# Reading mutations at a minibinder's strand-paired interface

The starting design is a 90-residue minibinder that sits against its target by pairing backbone with backbone along β-strands. The target is a lysidine-tRNA(Ile) synthetase C-terminal domain-containing protein from Bacteroidota.

Target sequence: MFVDENALQFPLILRTKQNGDKFIPLGMKGFKKISDYFIDEKVPLHLKSDIPILVNGNGEVIWIAGMRQDNRYKLTKATKKVAIFELENY

Starting design: LKIPEPPNPKNGNNYDVYESIIDANGNETVIDQADDPDGLVAPEFDDDDPDSFQLTIPRPPEGTILRIILFLERKGRRRPLVLTFRFRRL

The two are predicted to dock like this:
Amino acid sequence: MFVDENALQFPLILRTKQNGDKFIPLGMKGFKKISDYFIDEKVPLHLKSDIPILVNGNGEVIWIAGMRQDNRYKLTKATKKVAIFELENY
Amino acid sequence: LKIPEPPNPKNGNNYDVYESIIDANGNETVIDQADDPDGLVAPEFDDDDPDSFQLTIPRPPEGTILRIILFLERKGRRRPLVLTFRFRRL
């Protein structure tokens, strides 16, 4: 997953989902609750605490790790530096 | 990637964290966050929700690759997740 480095505000937070978390899924214009996203993706209840949520220093969700990027963090034509985030799970 | 063998959890939460830092010369340093609080990644624990995790991630040193090796313990099973963070100029 590729992110414009200038959009990042360190420190970042990697955490489990919290109540009220929302993001704008890549290619969409509106917010979606992460809870609703997990329902739509048919994530089993027992796996929801296994999915890391990457959060920017400003409190915005960047990435549901291994699943979906927030549309606000996609590359643009002006991007000069790129952050590359990868998830491997076993 | 060499995944370290995890110790038993020492803090009452159901996860352990290792970080792996590869410097610009390709030298890897692996840090067990339980044994070295001076590592880059700082876990925070919630006694009220032992399945939750939260890690604070500072900007890695220039030219480095940061890996976060997260062991989630669920019903006596440990699952490694590996997140890799790197940066590149376009």

The binder's fourth strand pairs with target residues Leu12 to Thr16, while its sixth strand and tail follow target Lys80 to Tyr90. Binder arginines form salt bridges with target Glu5, Asp50 and Glu86.

Every structure and binding verdict here is computed, not measured. Each mutant is built on and compared with the best design so far, called the template. Residues belong to the binder unless marked as the target's.

## 1. Gln54His + Pro80Val

Would dropping Gln54His + Pro80Val from the panel mean missing a better binder?

Result: Yes, it is predicted to bind better, and it becomes the template.

His54 lies against target Ile13 and Arg15, as glutamine does, and Val80 keeps proline's backbone hydrogen bond and packing with target Tyr90. Nearby, Arg77 gains a salt bridge to target Asp50 and a hydrogen bond to the backbone of target His46. Valine suits a strand better than proline and may help position Arg77, but neither mutation is tested alone.

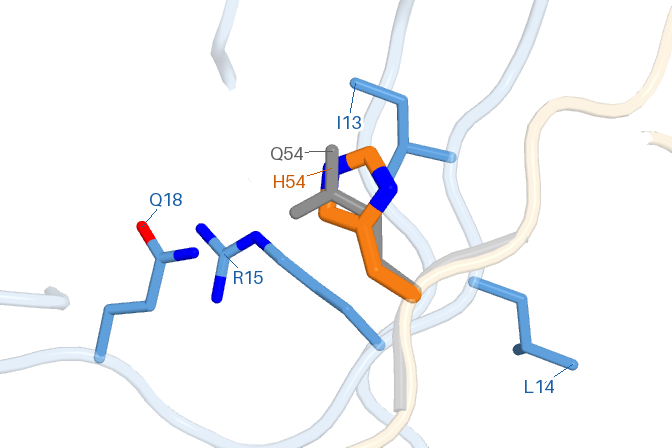
Gln54His beside target Ile13, Leu14, Arg15 and Gln18, with the old side chain gray, the new one orange and target residues blue. The close-ups each come from a single predicted structure, whose polar contacts are dashed; the text goes by what most predictions agree on, which may be fewer bonds.

## 2. His54Leu + Leu83Trp

Would you expect His54Leu + Leu83Trp to bind less well than the template?

Result: Yes, weaker binding is predicted.

Leu54 keeps histidine's neighbors. On the sixth strand, Trp83 retains target Leu14, Pro52 and Leu87 and also reaches target Trp63 and Ala65. However, Arg77 loses its bond to target His46, and Val80 its packing against target Tyr90. The bulky ring may unsettle the strand.

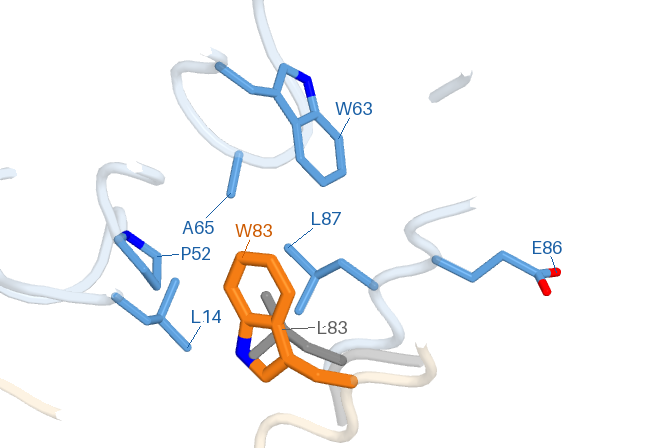
Leu83Trp among target Leu14, Pro52, Trp63, Ala65 and Leu87.

## 3. Leu1Ile + Leu55Phe

Does Leu1Ile + Leu55Phe improve or worsen binding?

Result: It worsens predicted binding.

At the N-terminus, Ile1 only grazes target Tyr90, where leucine rests against it. Phe55 preserves the fourth strand's backbone bond and packing with target Leu14, but neighboring Thr56 leaves target Pro11. The larger ring finds no new partner, and either mutation could be responsible.

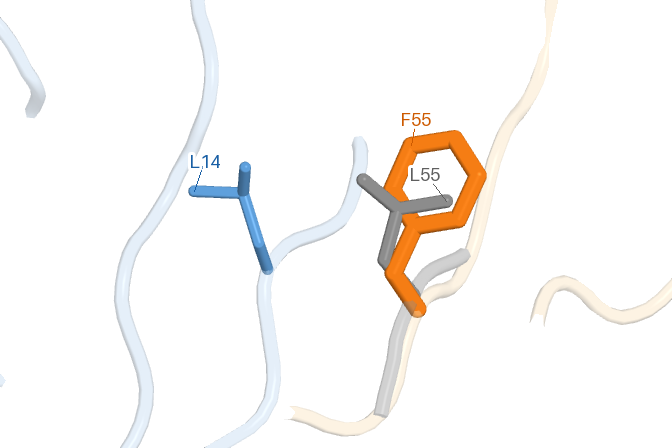
Leu55Phe beside target Leu14.

## 4. Leu55Tyr + Arg59Leu + Val80Leu + Leu90Lys

What happens to affinity with Leu55Tyr + Arg59Leu + Val80Leu + Leu90Lys?

Result: Predicted affinity falls.

Tyr55 keeps its backbone bond but stops packing against target Leu14, and loop residue Leu59 cannot form arginine's salt bridge to target Glu5. Leu80 behaves like valine. Lys90 adds a hydrogen bond to the backbone of target Thr76, apparently too little to offset the losses.

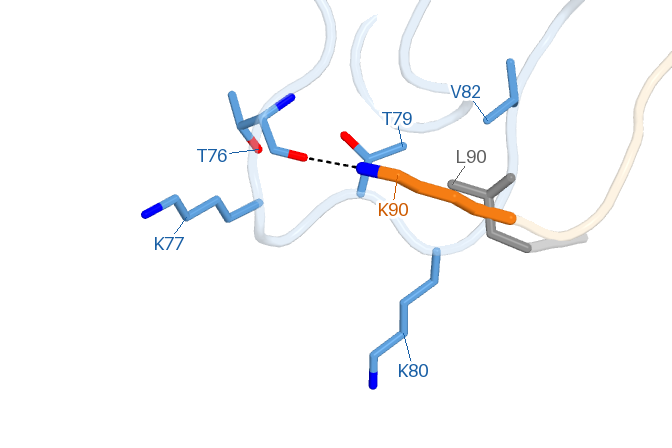
Leu90Lys with target Thr76, Lys77, Thr79, Lys80 and Val82.

## 5. Leu72Ile + Leu81Met

Does Leu72Ile + Leu81Met affect binding?

Result: It doesn't appear to in the prediction, so the template stays.

On the fifth strand, Ile72 largely withdraws from target Asp50, while Arg79 settles against that aspartate. Met81 stays on target Pro52 and trades target Asn89 for Leu87. These conservative swaps seem merely to redistribute contacts.

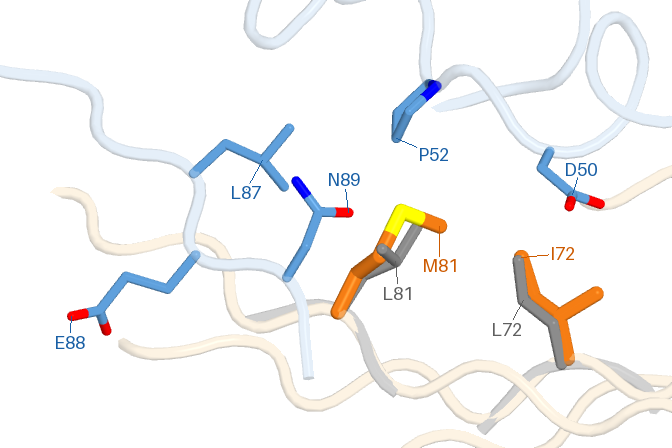
Leu81Met and Leu72Ile with target Asp50, Pro52, Leu87, Glu88 and Asn89.

## 6. Phe53Tyr + Thr56Leu + Thr84Ile + Arg86Tyr

Is Phe53Tyr + Thr56Leu + Thr84Ile + Arg86Tyr a gain, a loss or neutral?

Result: Neutral for predicted binding, and it is not carried forward.

On the fourth strand, Tyr53 loses target Pro52 but still covers target Leu14, Arg15 and Thr16. Leu56 and Ile84 keep the threonines' contacts. Tyr86 holds its backbone bond while giving up the salt bridge to target Glu86, suggesting that this bridge is dispensable or compensated.

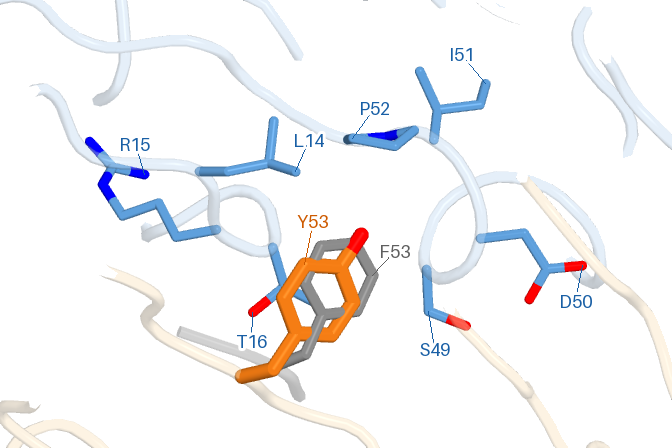
Phe53Tyr with target residues including Leu14, Arg15, Thr16 and Pro52.

## 7. Leu72Arg + Leu90Ser

Would setting aside Leu72Arg + Leu90Ser mean missing a better binder?

Result: No, predicted binding declines.

Arg72 replaces packing on target Asp50 with a salt bridge and bonds to the backbone of target Ser49, but Arg74 loses its own bond to that backbone. At the tail, Ser90 abandons leucine's hold on target Thr79, Lys80 and Val82 for target Lys81, and Arg88 unpairs from target Val82. A frayed strand end plausibly explains the decline.

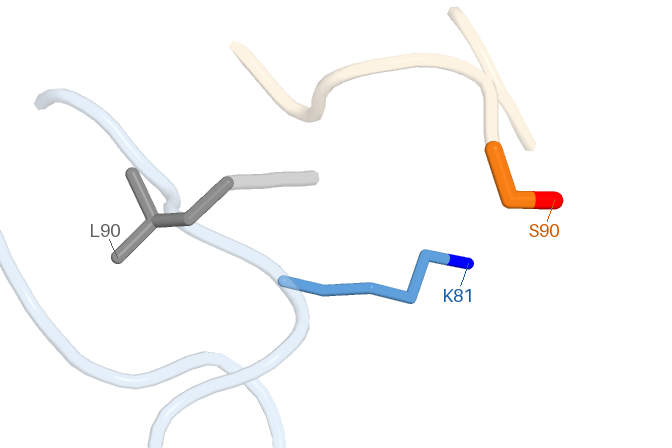
Leu90Ser beside target Lys81, with the old binder laid onto the new pose.

## 8. Phe53Gly + Phe87Leu

Should Phe53Gly + Phe87Leu bind less well than the template?

Result: Yes, weaker binding is expected.

Phe53 spans target Leu14, Arg15, Thr16 and Pro52 and pairs with the backbone of target Thr16. Glycine, flexible and without a side chain, merely brushes target Arg15. On the sixth strand, Leu87 keeps target Glu5 and Ala83 but loses target Phe10. Either lost ring could matter on this evidence.

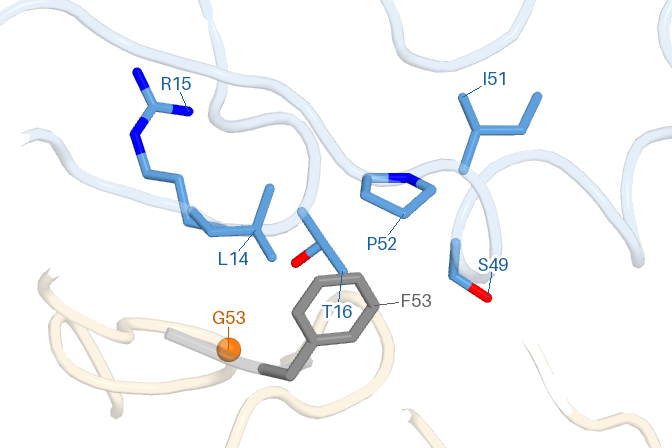
Phe53Gly with target residues including Leu14, Arg15, Thr16 and Pro52.

## 9. Asp51Tyr + Val82Ile + Phe85Tyr + Phe87Leu

Can you tell whether Asp51Tyr + Val82Ile + Phe85Tyr + Phe87Leu improves or worsens binding?

Result: Neither; the prediction looks neutral, and the template stays.

Tyr51 remains peripheral, and Ile82 matches valine's contacts. Tyr85 stays against target Phe85 and exchanges target Leu54 for Phe10, which Leu87 again releases. Tolerating Phe87Leu here points to Phe53Gly as the previous mutant's problem, although Tyr85 may be compensating.

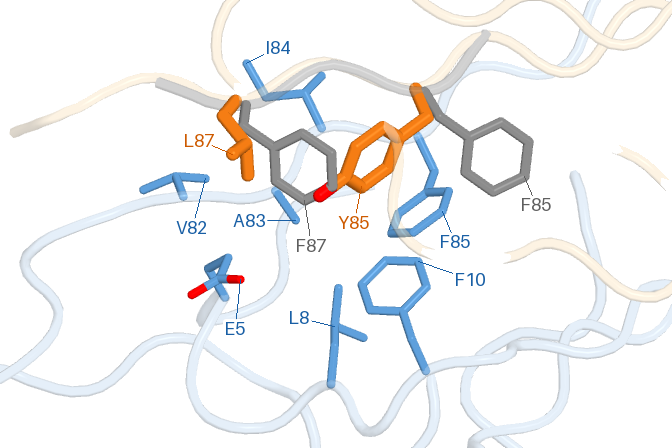
Phe85Tyr and Phe87Leu with target residues including Glu5, Phe10, Ala83 and Phe85.

## 10. Phe53Pro + Arg59Ile

What happens to affinity when Phe53Pro + Arg59Ile is introduced?

Result: Computed affinity falls.

Proline has neither an aromatic ring nor a backbone NH, and Pro53 loses phenylalanine's packing and its bonds to target Thr16. Ile59 still touches target Phe10 but forfeits the salt bridge to target Glu5. A new bridge from Asp47 to target Lys17 does not rescue the mutant.

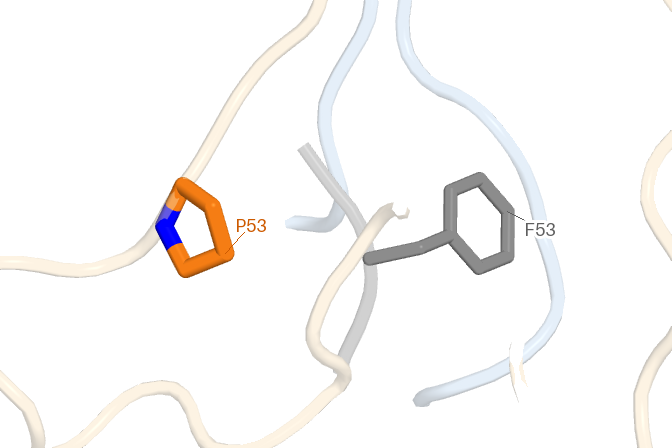
Phe53Pro with the old binder laid onto the new pose and no target residue close enough to draw.

## 11. Phe53His + Leu83Lys

Does Phe53His + Leu83Lys change how well the design binds?

Result: It seems to: predicted binding weakens greatly.

His53 only skims target Leu14, Arg15 and Thr16, and its backbone pairing is gone. Lys83 hydrogen-bonds to target Asn89 but also leaves target Leu14. Arg74 and Arg77 lose their bonds to target Ser49 and His46, respectively. Stripping hydrophobic cover from the same patch at both positions, while bringing in a charge, may explain the large drop.

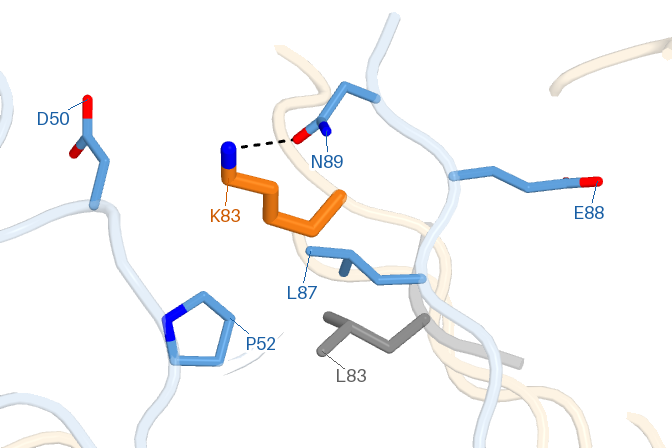
Leu83Lys with target Asp50, Pro52, Leu87, Glu88 and Asn89, the old binder laid onto the new pose.

## 12. Ala24Glu + Pro58Lys

Would you label Ala24Glu + Pro58Lys a gain, a loss or neutral?

Result: A predicted gain, and this mutant becomes the template.

Both positions are in loops. Residue 24 has no lasting target contact in either form, and Lys58, like proline, hardly meets target Phe10 and Pro11. Elsewhere, binder Phe85 gains target Ala83, Thr56 loses target Pro11, and Arg59 nears the like-charged target Lys81. These contacts do not explain the improvement.

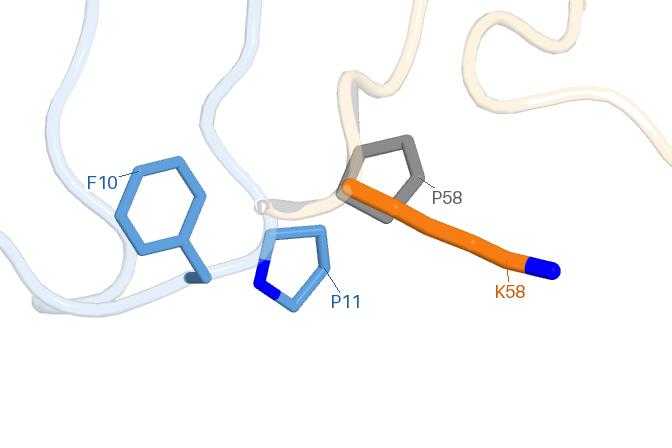
Pro58Lys beside target Phe10 and Pro11.

## 13. Tyr15Phe + Phe87Tyr

Would leaving out Tyr15Phe + Phe87Tyr mean missing a better binder?

Result: No, it is predicted to bind about the same, so the template stays.

Residue 15, on the first strand, makes no stable target contact before or after. Tyr87 keeps target Glu5 and Lys81, polar neighbors that may suit its hydroxyl, but leaves target Phe10 and Ala83. Binder Phe85 picks up target Leu8, and Arg59 moves away from target Lys81.

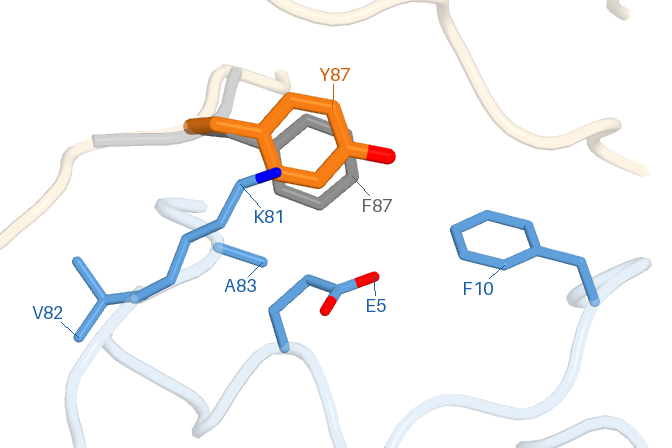
Phe87Tyr with target Glu5, Phe10, Lys81, Val82 and Ala83.

## 14. Arg59Thr + Leu83Tyr

Would you anticipate Arg59Thr + Leu83Tyr binding less well than the template?

Result: Yes, modelled binding is weaker.

Thr59 retains target Phe10 without the salt bridge to target Glu5. Tyr83 keeps target Leu14 and Trp63 and adds target Leu54 and Phe85. As with tryptophan, a larger residue at 83 touches more in a mutant that fares worse, although the missing bridge could also account for this.

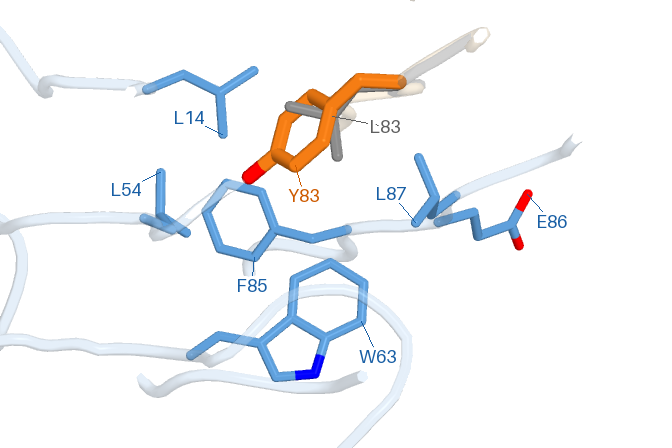
Leu83Tyr among target residues including Leu14, Leu54, Trp63 and Phe85.

## 15. Gln33Ala + Asp35Glu + Glu73Arg + Phe87Tyr

Does Gln33Ala + Asp35Glu + Glu73Arg + Phe87Tyr improve or worsen binding?

Result: It improves predicted binding and becomes the template.

Loop residues 33 and 35 and fifth-strand residue 73 have no persistent target contact in either form. The interface shifts just as in mutant 13, with Tyr87 on target Glu5 and Lys81. Since that mutant is neutral, the other mutations may contribute indirectly, through fold or overall charge; the contacts do not show how.

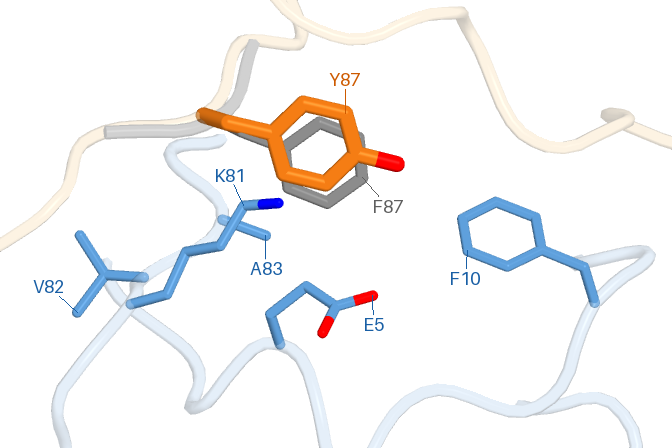
Phe87Tyr in this mutant, beside target Glu5, Phe10, Lys81, Val82 and Ala83.

## 16. Lys58Pro + Thr84Arg

What does Lys58Pro + Thr84Arg do to affinity?

Result: Predicted affinity falls.

On the sixth strand, Arg84 adds packing and a salt bridge to the existing backbone bond with target Glu86, while binder Phe85 loses target Leu8. Residue 58 remains marginal to the interface. Restoring proline undoes part of mutant 12, hinting that this loop prefers lysine, but position 58 never changes alone.

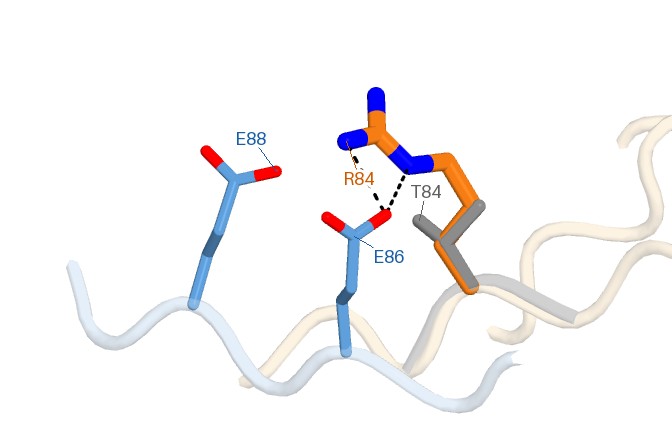
Thr84Arg beside target Glu86 and Glu88.

## 17. Arg77His + Thr84Asn

Does Arg77His + Thr84Asn affect binding?

Result: Apparently not; predicted binding is comparable, and the template stays.

His77 replaces the salt bridge to target Asp50 with a hydrogen bond and packing, and lets go of target His46. Asn84 keeps the backbone pairing and adds a hydrogen bond to target Glu88, while binder Phe85 loses target Leu8 and Ala83. The gains and losses may cancel.

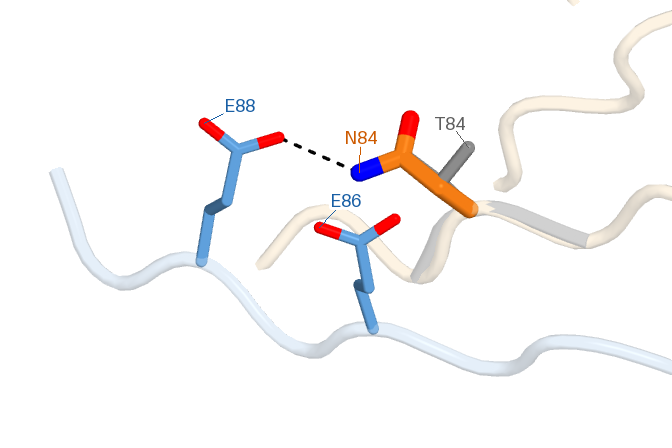
Thr84Asn beside target Glu86 and Glu88.

## What this target wants from a binder

The best design is mutant 15, predicted to bind far better than the start. It carries Ala24Glu + Gln33Ala + Asp35Glu + Gln54His + Pro58Lys + Glu73Arg + Pro80Val + Phe87Tyr.

Final design: LKIPEPPNPKNGNNYDVYESIIDENGNETVIDAAEDPDGLVAPEFDDDDPDSFHLTIKRPPEGTILRIILFLRRKGRRRVLVLTFRYRRL

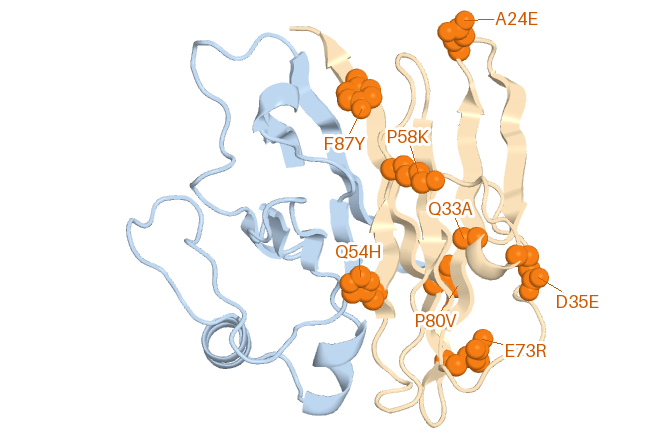
The final complex, with the target pale blue, the binder pale orange and side chains that differ from the start as orange spheres.

The predictions favor backbone pairing along binder residues 53 to 57 and 80 to 90, secured by hydrophobic side chains. Around target Leu14, they favor phenylalanine or tyrosine at 53 and leucine at 55 and 83. Leu90 appears to hold the tail against target Thr79, Lys80 and Val82.

Among polar contacts, they favor Arg59 opposite target Glu5, since every mutant replacing it fares worse. The best design also keeps Arg74, Arg77 and Arg79 around target Asp50, though histidine is tolerated at 77. Positions 81, 82 and 84 to 87 accept some substitutions with their backbone pairing intact. Replacing proline at 58 and 80 accompanies predicted gains, as do changes away from the interface.

The predictions disfavor glycine, proline or histidine at 53, aromatic rings at 55, large rings or lysine at 83, and serine at 90. Extra contacts alone are no promise of improvement, and because every mutant combines mutations, each preference remains an inference.